# Reshaping an antibody Fv against a Nocardioides SRPBCC family protein

The target was an SRPBCC family protein from Nocardioides sp.

Target sequence: MPTVSRTFPVNPSPSAVIDYLKDFSHAEDWDPGTVSCTRQGQGPIVVGTKFHNVSKIAGVETELTYELTELTGSKLVFEGENESATSVDTITVVPHE

Starting Fv, numbered sequentially along each chain: VH: EVQLQQSGAELVKPGASVKLSCTASGFIFILFAMHWVKQRPEQGLEWIGRIFPIWNNIKYDPKFQGKATITADTSSNTAYLQLSSLTSEDTAVYYCARLKSFDYWGQGTTLTVSS VL: DIVLTQSQKFMSTSVGDRVSVTCKASQNIRKYLAWYQQKPGQSPKALIYSASNRHSGVPDRFTGSGSGTDFTLTISNVQSEDLAEYFCQQYYDLPFTFGGGTKLEIK

Modelled complex:
Amino acid sequence: MPTVSRTFPVNPSPSAVIDYLKDFSHAEDWDPGTVSCTRQGQGPIVVGTKFHNVSKIAGVETELTYELTELTGSKLVFEGENESATSVDTITVVPHE
Amino acid sequence: EVQLQQSGAELVKPGASVKLSCTASGFIFILFAMHWVKQRPEQGLEWIGRIFPIWNNIKYDPKFQGKATITADTSSNTAYLQLSSLTSEDTAVYYCARLKSFDYWGQGTTLTVSS
Amino acid sequence: DIVLTQSQKFMSTSVGDRVSVTCKASQNIRKYLAWYQQKPGQSPKALIYSASNRHSGVPDRFTGSGSGTDFTLTISNVQSEDLAEYFCQQYYDLPFTFGGGTKLEIK
């Protein structure tokens, strides 16, 4: 499985960043390739919460179902799948101070 | 509360350049796409382009390619729109807005290009 | 470019009435359509996203409907403060585009 990694500084606290990013439906906000990302179900975002993602890259739409599989104060893991592919997205927030 | 505070009105001469600003508060700036929109009474609303600050990923309407330059400074939570080689056609109100659904808009900056 | 057509440029109504503003897309944009309200002298304000979802703080009397190419913003129980111009916008494909606007007048 190919792995791509990026690191960049952010000003907000780790908990504020995690609180925003744990709701993967927000991928529409920060990911230019995401057409829509819809939370499945209702209630608090917890491990096991699923998201239906539609992405469009170079005119090609791809759909994946993502599941939040790890959630801590500093780490998120989403695992996505469809009939053809799997994806694991890991987000780690490290205090700068 | 989400706020987008734009820079003040500009009166400039043809051929000059101007840089407009949009300063954000109340949300995590680097994680939100920022858009610029031009409004003229006769031509309505026109999308200029947008930036995803986290990736520095920028796209323009082809009509504004070469005219507009969009940047962001994540340390100051500010998006910028620079317009070059100004003509009377650039006289308009310019808005910043966040996200592709434009859920919040700045108050607008009036640009007047006059000899 | 995707063209959005608001066929009614100007509409007149009375307080308490129900009015519908239409927006037609030149191609299928699914549900990726937003509605904005702009009062005289003010910046636009978001009303609806994804064709039918109200933004937080928007009164229940504002309802969006439609998908594909035909979309409607319905204002029920019109109030005097609804005097504004209403714009649709598509965010399905770049460049994003706006309808020409519909000015609602309250008599």

All structures and outcomes here are computed predictions, and none has been checked at the bench.

## The VH loops and the target's helices

Round 1 tried VH W55V/L99I. W55, in CDR-H2, lay against target R6, F8, W30 and P32 and hydrogen-bonded to the W30 backbone, while L99, in CDR-H3, touched target D29. Predicted affinity fell, and the model could not place the Fv reliably. Valine lacks tryptophan's broad ring and hydrogen-bond donor, a likely cost, although L99I may have contributed.

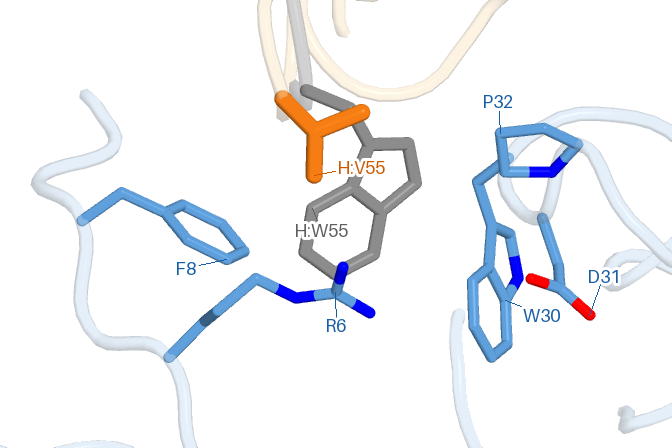
VH W55V near target R6, F8, W30, D31 and P32, with the old side chain gray, the new one orange and target residues blue. Each close-up shows one of several predicted models, with close polar atoms joined by dashes; only those that persist from model to model count as bonds in the text.

Round 2 made the CDR-H1 swap VH I28V, where isoleucine rested on target P12, V17 and Y20. The variant scored below the starting design and had no dependable pose. Losing just a methyl group probably left this hydrophobic patch underfilled.

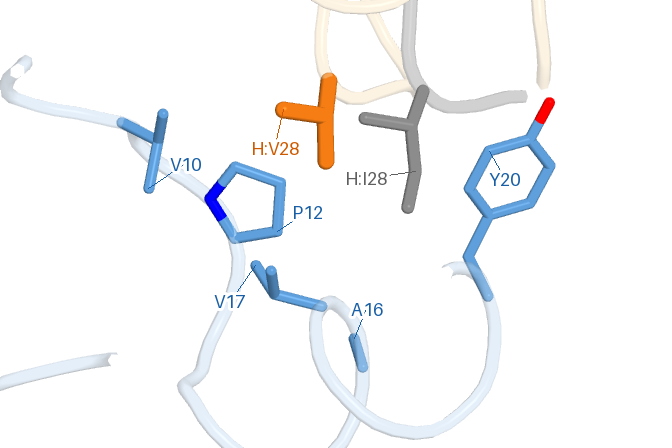
VH I28V beside target V10, P12, A16, V17 and Y20.

Round 3 paired VH L99V with VL R30K. L99 touched target D29, and R30, in CDR-L1, formed a salt bridge with target E61. Predicted affinity rose, making this the running best. Both contacts persisted, so they did not explain the gain, and neither swap could be credited alone.

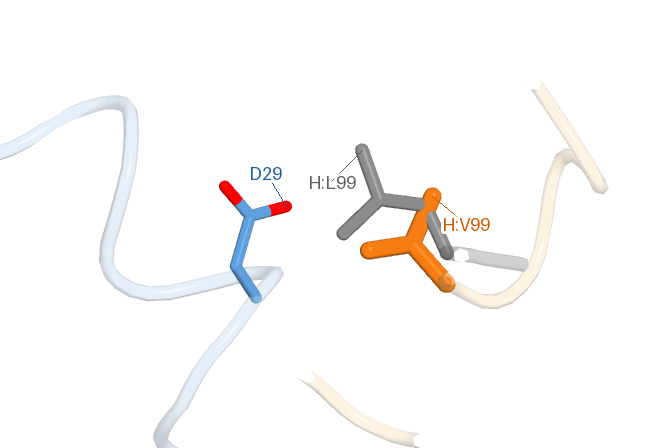
VH L99V next to target D29.

## Around target Y20 and P32

Round 4 tested VH L31I/F32H in CDR-H1. L31 nestled against target Y20, L21 and W30, and F32 against target Y20 and D29. The pair scored level with the running best and was dropped. I31 traded target L21 for F8, while H32 kept the old contacts and added a hydrogen bond to Y20. The swaps may have been harmless or may have offset each other.

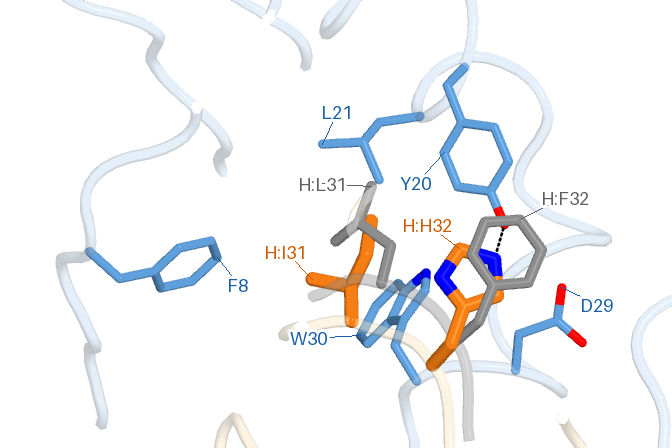
VH L31I/F32H among target F8, Y20, L21, D29 and W30.

Round 5 introduced VH N57D, at a CDR-H2 position touching target P32. Predicted affinity held steady, and the swap was not kept. The similarly shaped aspartate still met P32, suggesting that this contact was indifferent to the charge.

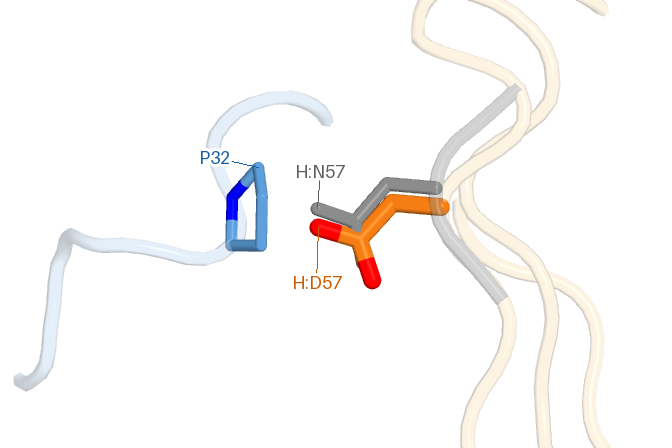
VH N57D beside target P32.

Round 6 combined VH L31Y with VL Y92R. L31 sat against target Y20, L21 and W30, whereas Y92, in CDR-L3, only grazed target K56 and E61. By the model, the variant was far less likely to bind, and its position was unresolved. Tyrosine may have crowded the leucine's site, or arginine may have been repelled by K56.

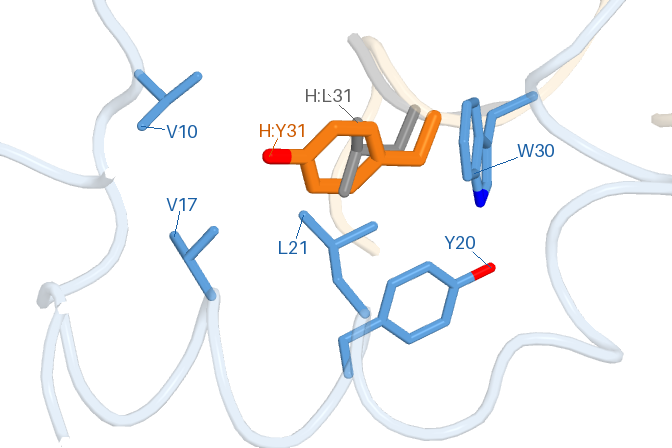
VH L31Y with target V10, V17, Y20, L21 and W30.

Round 7 tried VH I28M/V99T. In the running best, I28 touched target P12 and V17, and V99 touched target D29. This design was expected to be a stronger binder and was carried forward. M28 reached Y20 as well as P12 and V17, while T99 only brushed D29. Flexible methionine may have fitted the patch better, and a hydroxyl may have suited the acidic neighbour, but their effects were not separated.

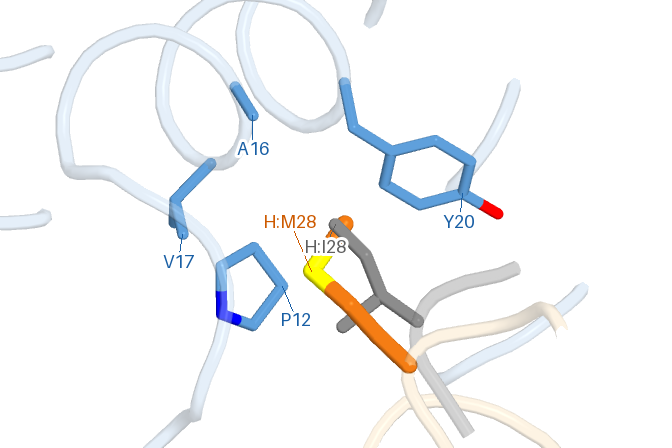
VH I28M against target P12, A16, V17 and Y20.

Round 8 joined VH L31Q to VL Y32W. L31 contacted target Y20, L21 and W30 and now shared a backbone hydrogen bond with W30. Y32, in CDR-L1, leaned on target V35. Predicted affinity fell sharply, with no trustworthy pose. A polar amide among hydrophobic residues or a bulkier ring at the target's strand could each have been responsible.

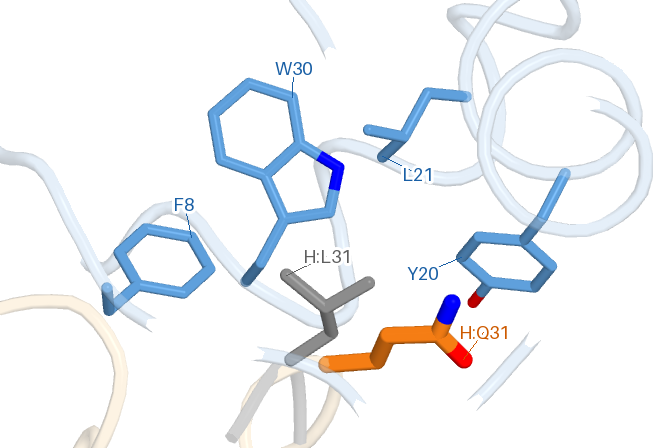
VH L31Q, laid onto the earlier design's pose, with target F8, Y20, L21 and W30.

## CDR-H2 and the neighbouring loops

Round 9 changed VH P53, which had no consistent target contact, through the swap P53Q. The variant scored about the same as the running best and was set aside. Q53 also made no lasting contact. Nearby, VH I54 gained packing against target W30 while VH W55 lost its hydrogen bond to that residue, perhaps an even trade.

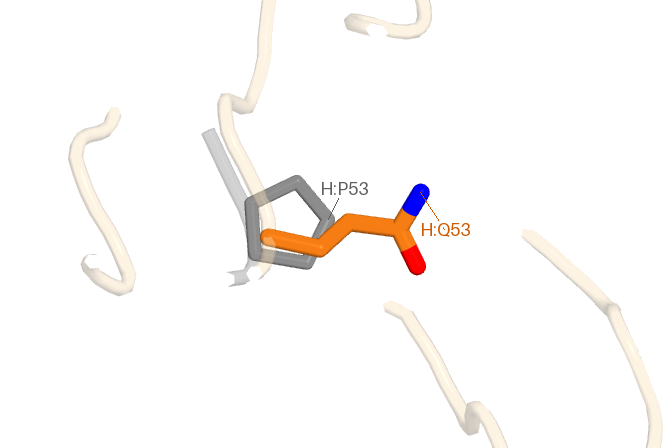
VH P53Q, with no target residue close enough to be drawn.

Round 10 brought together VH L31I and VL K30R. L31 still lay against target Y20, L21 and W30, and K30 paired with target E61. The result was expected to be a much weaker binder, and the model settled on no pose. This was hard to explain, since I31 had been tolerated in round 4 and R30 was the starting residue. Isoleucine's branching near the backbone may have fitted poorly beside M28, or without H32.

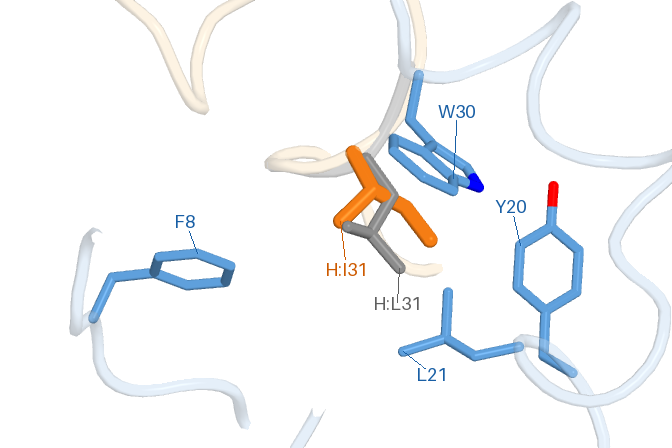
VH L31I near target F8, Y20, L21 and W30.

Round 11 tested VH F52R/P53I. F52 covered target D29, W30, D31 and P32, while P53 had no stable partner. The variant scored far below the running best and could not be docked convincingly. Despite the nearby aspartates, arginine was probably a poor substitute for the ring, though isoleucine could also have distorted the loop.

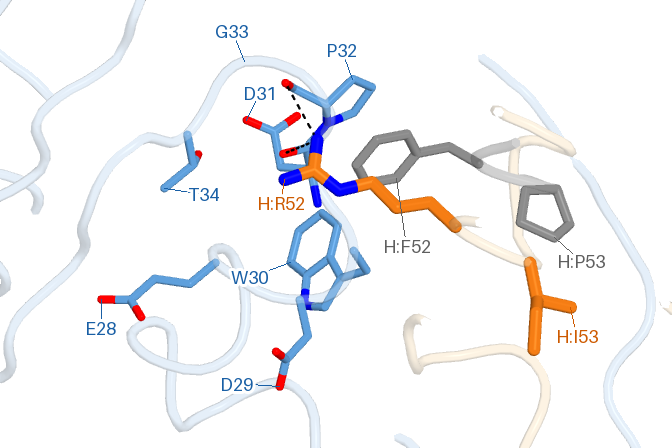
VH F52R/P53I along target E28, D29, W30, D31, P32, G33 and T34.

Round 12 made VH M28Y/F52L. M28 lay on target P12, V17 and Y20, and F52 on the stretch from target D29 to P32. Predicted affinity dropped steeply, and the binding mode became uncertain. Tyrosine may have been too bulky for the patch, or leucine unable to match phenylalanine's flat face.

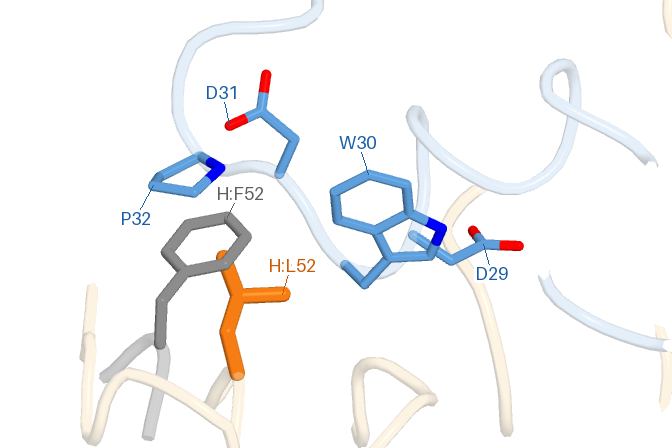
VH F52L facing target D29, W30, D31 and P32.

Round 13 tried VH M28Q/N57G, replacing the methionine on target P12, V17 and Y20 and the asparagine on target P32. The model judged binding much less likely and offered no reliable pose. Glutamine has roughly methionine's reach but is polar, which probably suited the patch badly. Glycine may also have given up the P32 contact and loosened CDR-H2.

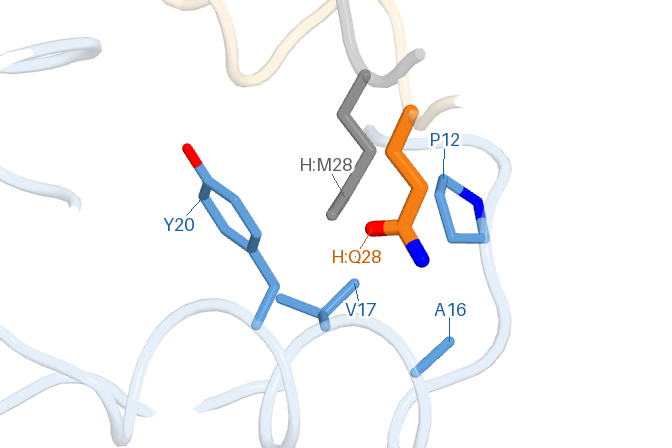
VH M28Q beside target P12, A16, V17 and Y20.

## From target D29 to the strands

Round 14 made the CDR-H1 swap VH A33G. The alanine's backbone was hydrogen-bonded to that of target D29. The variant scored above the running best and replaced it. Glycine kept the bond, and VL Y32 regained the packing and hydrogen bond with target S36 that it had in the starting design. Removing the methyl may have let the Fv settle slightly differently.

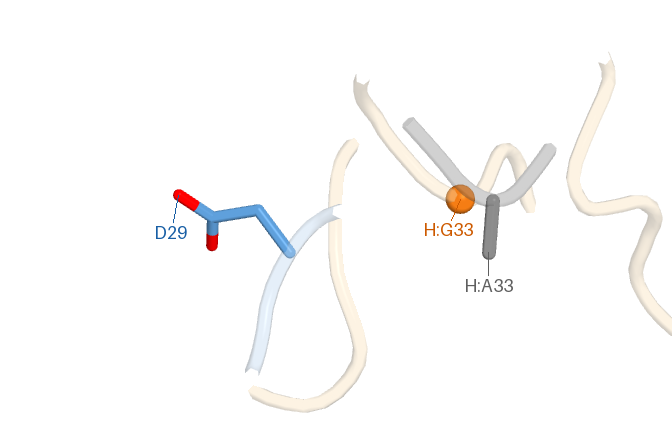
VH A33G next to target D29.

Round 15 revisited VH N57D and VL K30R, now together. N57 touched target P32, and K30 formed the salt bridge with target E61. Predicted affinity rose, and both swaps were kept. Those contacts remained, and VL Y92 gained packing against target K56. Since N57D had been neutral earlier and K30R had been part of a steep loss, their value apparently depended on the surrounding sequence.

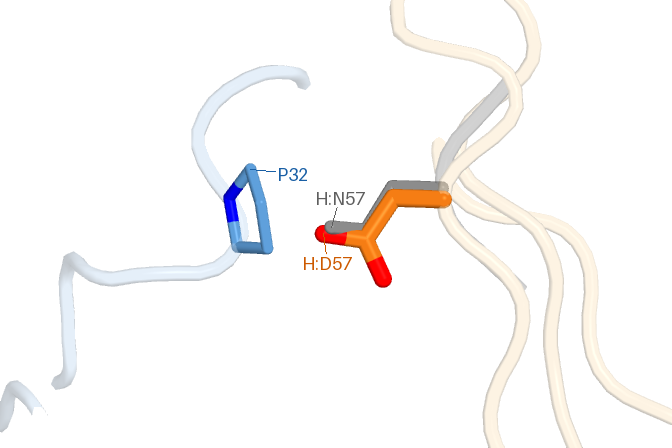
VH N57D alongside target P32.

Round 16 paired VH F32H with VL Y32F. VH F32 touched target Y20 and D29, while VL Y32 lay on target V35 and S36 and hydrogen-bonded to S36. Predicted affinity was essentially unchanged, so the running best stood.

VH H32 again added a hydrogen bond to Y20, and VL F32 kept the packing but lost the bond to S36. Elsewhere, VH M28 reached target A16, VH T99 packed against target D29 and VL R30 bridged to target E63, while VH L31 lost its backbone bond to target W30. Gains and losses seemed to balance.

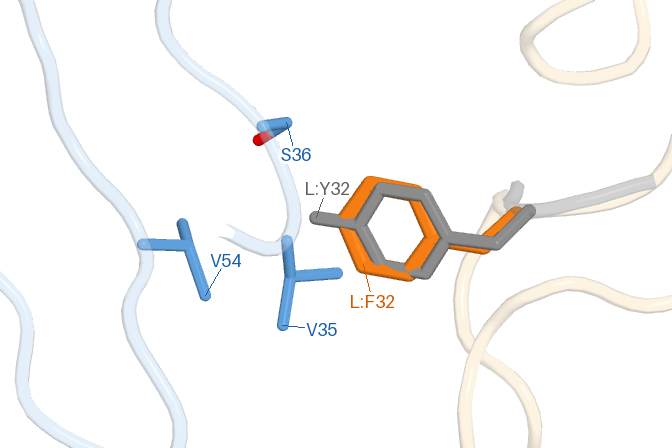
VL Y32F with target V35, S36 and V54.

Round 17 tried VL Y32T, replacing the same tyrosine on target V35 and S36. The design was expected to be a stronger binder and became the running best.

Threonine hardly reached either residue, but VL R30 gained packing on target V54 and a salt bridge with E63, and VL Y92 now met target V35. Y92 lost its packing and backbone hydrogen bond with target K56, and VH L31 its backbone bond with target W30. The smaller side chain probably made room for its neighbours to approach the strands.

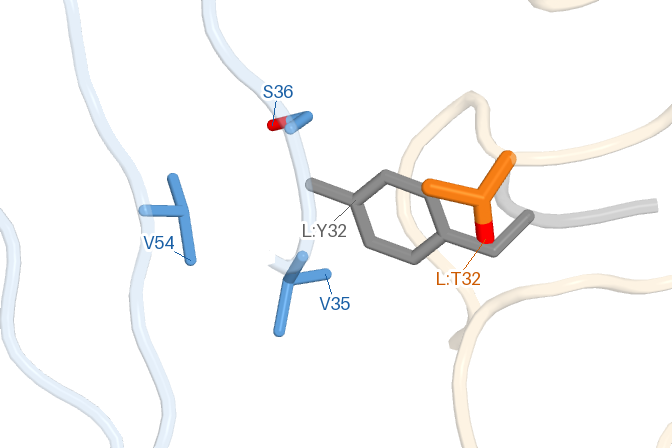
VL Y32T near target V35, S36 and V54.

## The interface as a whole

The round 17 design was the best overall, scoring far above the start with a confidently predicted interface. It carried VH I28M/A33G/N57D/L99T and VL Y32T, with VL R30 restored.

Final Fv: VH: EVQLQQSGAELVKPGASVKLSCTASGFMFILFGMHWVKQRPEQGLEWIGRIFPIWNDIKYDPKFQGKATITADTSSNTAYLQLSSLTSEDTAVYYCARTKSFDYWGQGTTLTVSS VL: DIVLTQSQKFMSTSVGDRVSVTCKASQNIRKTLAWYQQKPGQSPKALIYSASNRHSGVPDRFTGSGSGTDFTLTISNVQSEDLAEYFCQQYYDLPFTFGGGTKLEIK

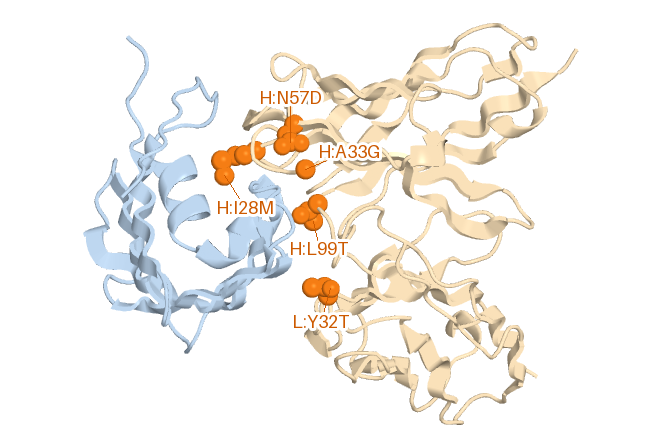
The whole final complex, with the target pale blue, the binder pale orange and side chains that differ from the start as orange spheres.

The predictions favor a long, flexible hydrophobic residue at VH 28 for target P12, V17 and Y20, with leucine at VH 31 and phenylalanine or histidine at VH 32 against Y20. They favor keeping aromatic VH F52 and W55 around the target's D29–P32 stretch, with W55 and I54 also meeting target F8. Near target D29, small residues did well: glycine at VH 33 and threonine at VH 99, both hydrogen-bonded to it in the final model. VH 57 accepted asparagine or aspartate, and VH K100, never varied, bonded to the backbone of target T34 and V35.

On the strands, the predictions favor complementary charges, with VL R30 facing target E61 and E63 and VL D93 facing target K56. They also favor a small threonine at VL 32, beside a VL Y92 that contacts target V35 and E61.

The clearest thing to avoid is shortening VH 28 to valine. Tyrosine or glutamine at VH 28 or 31, loss of the rings at VH 52 or 55, glycine at VH 57, tryptophan at VL 32 and arginine at VL 92 also look risky, though each was tested only alongside another swap.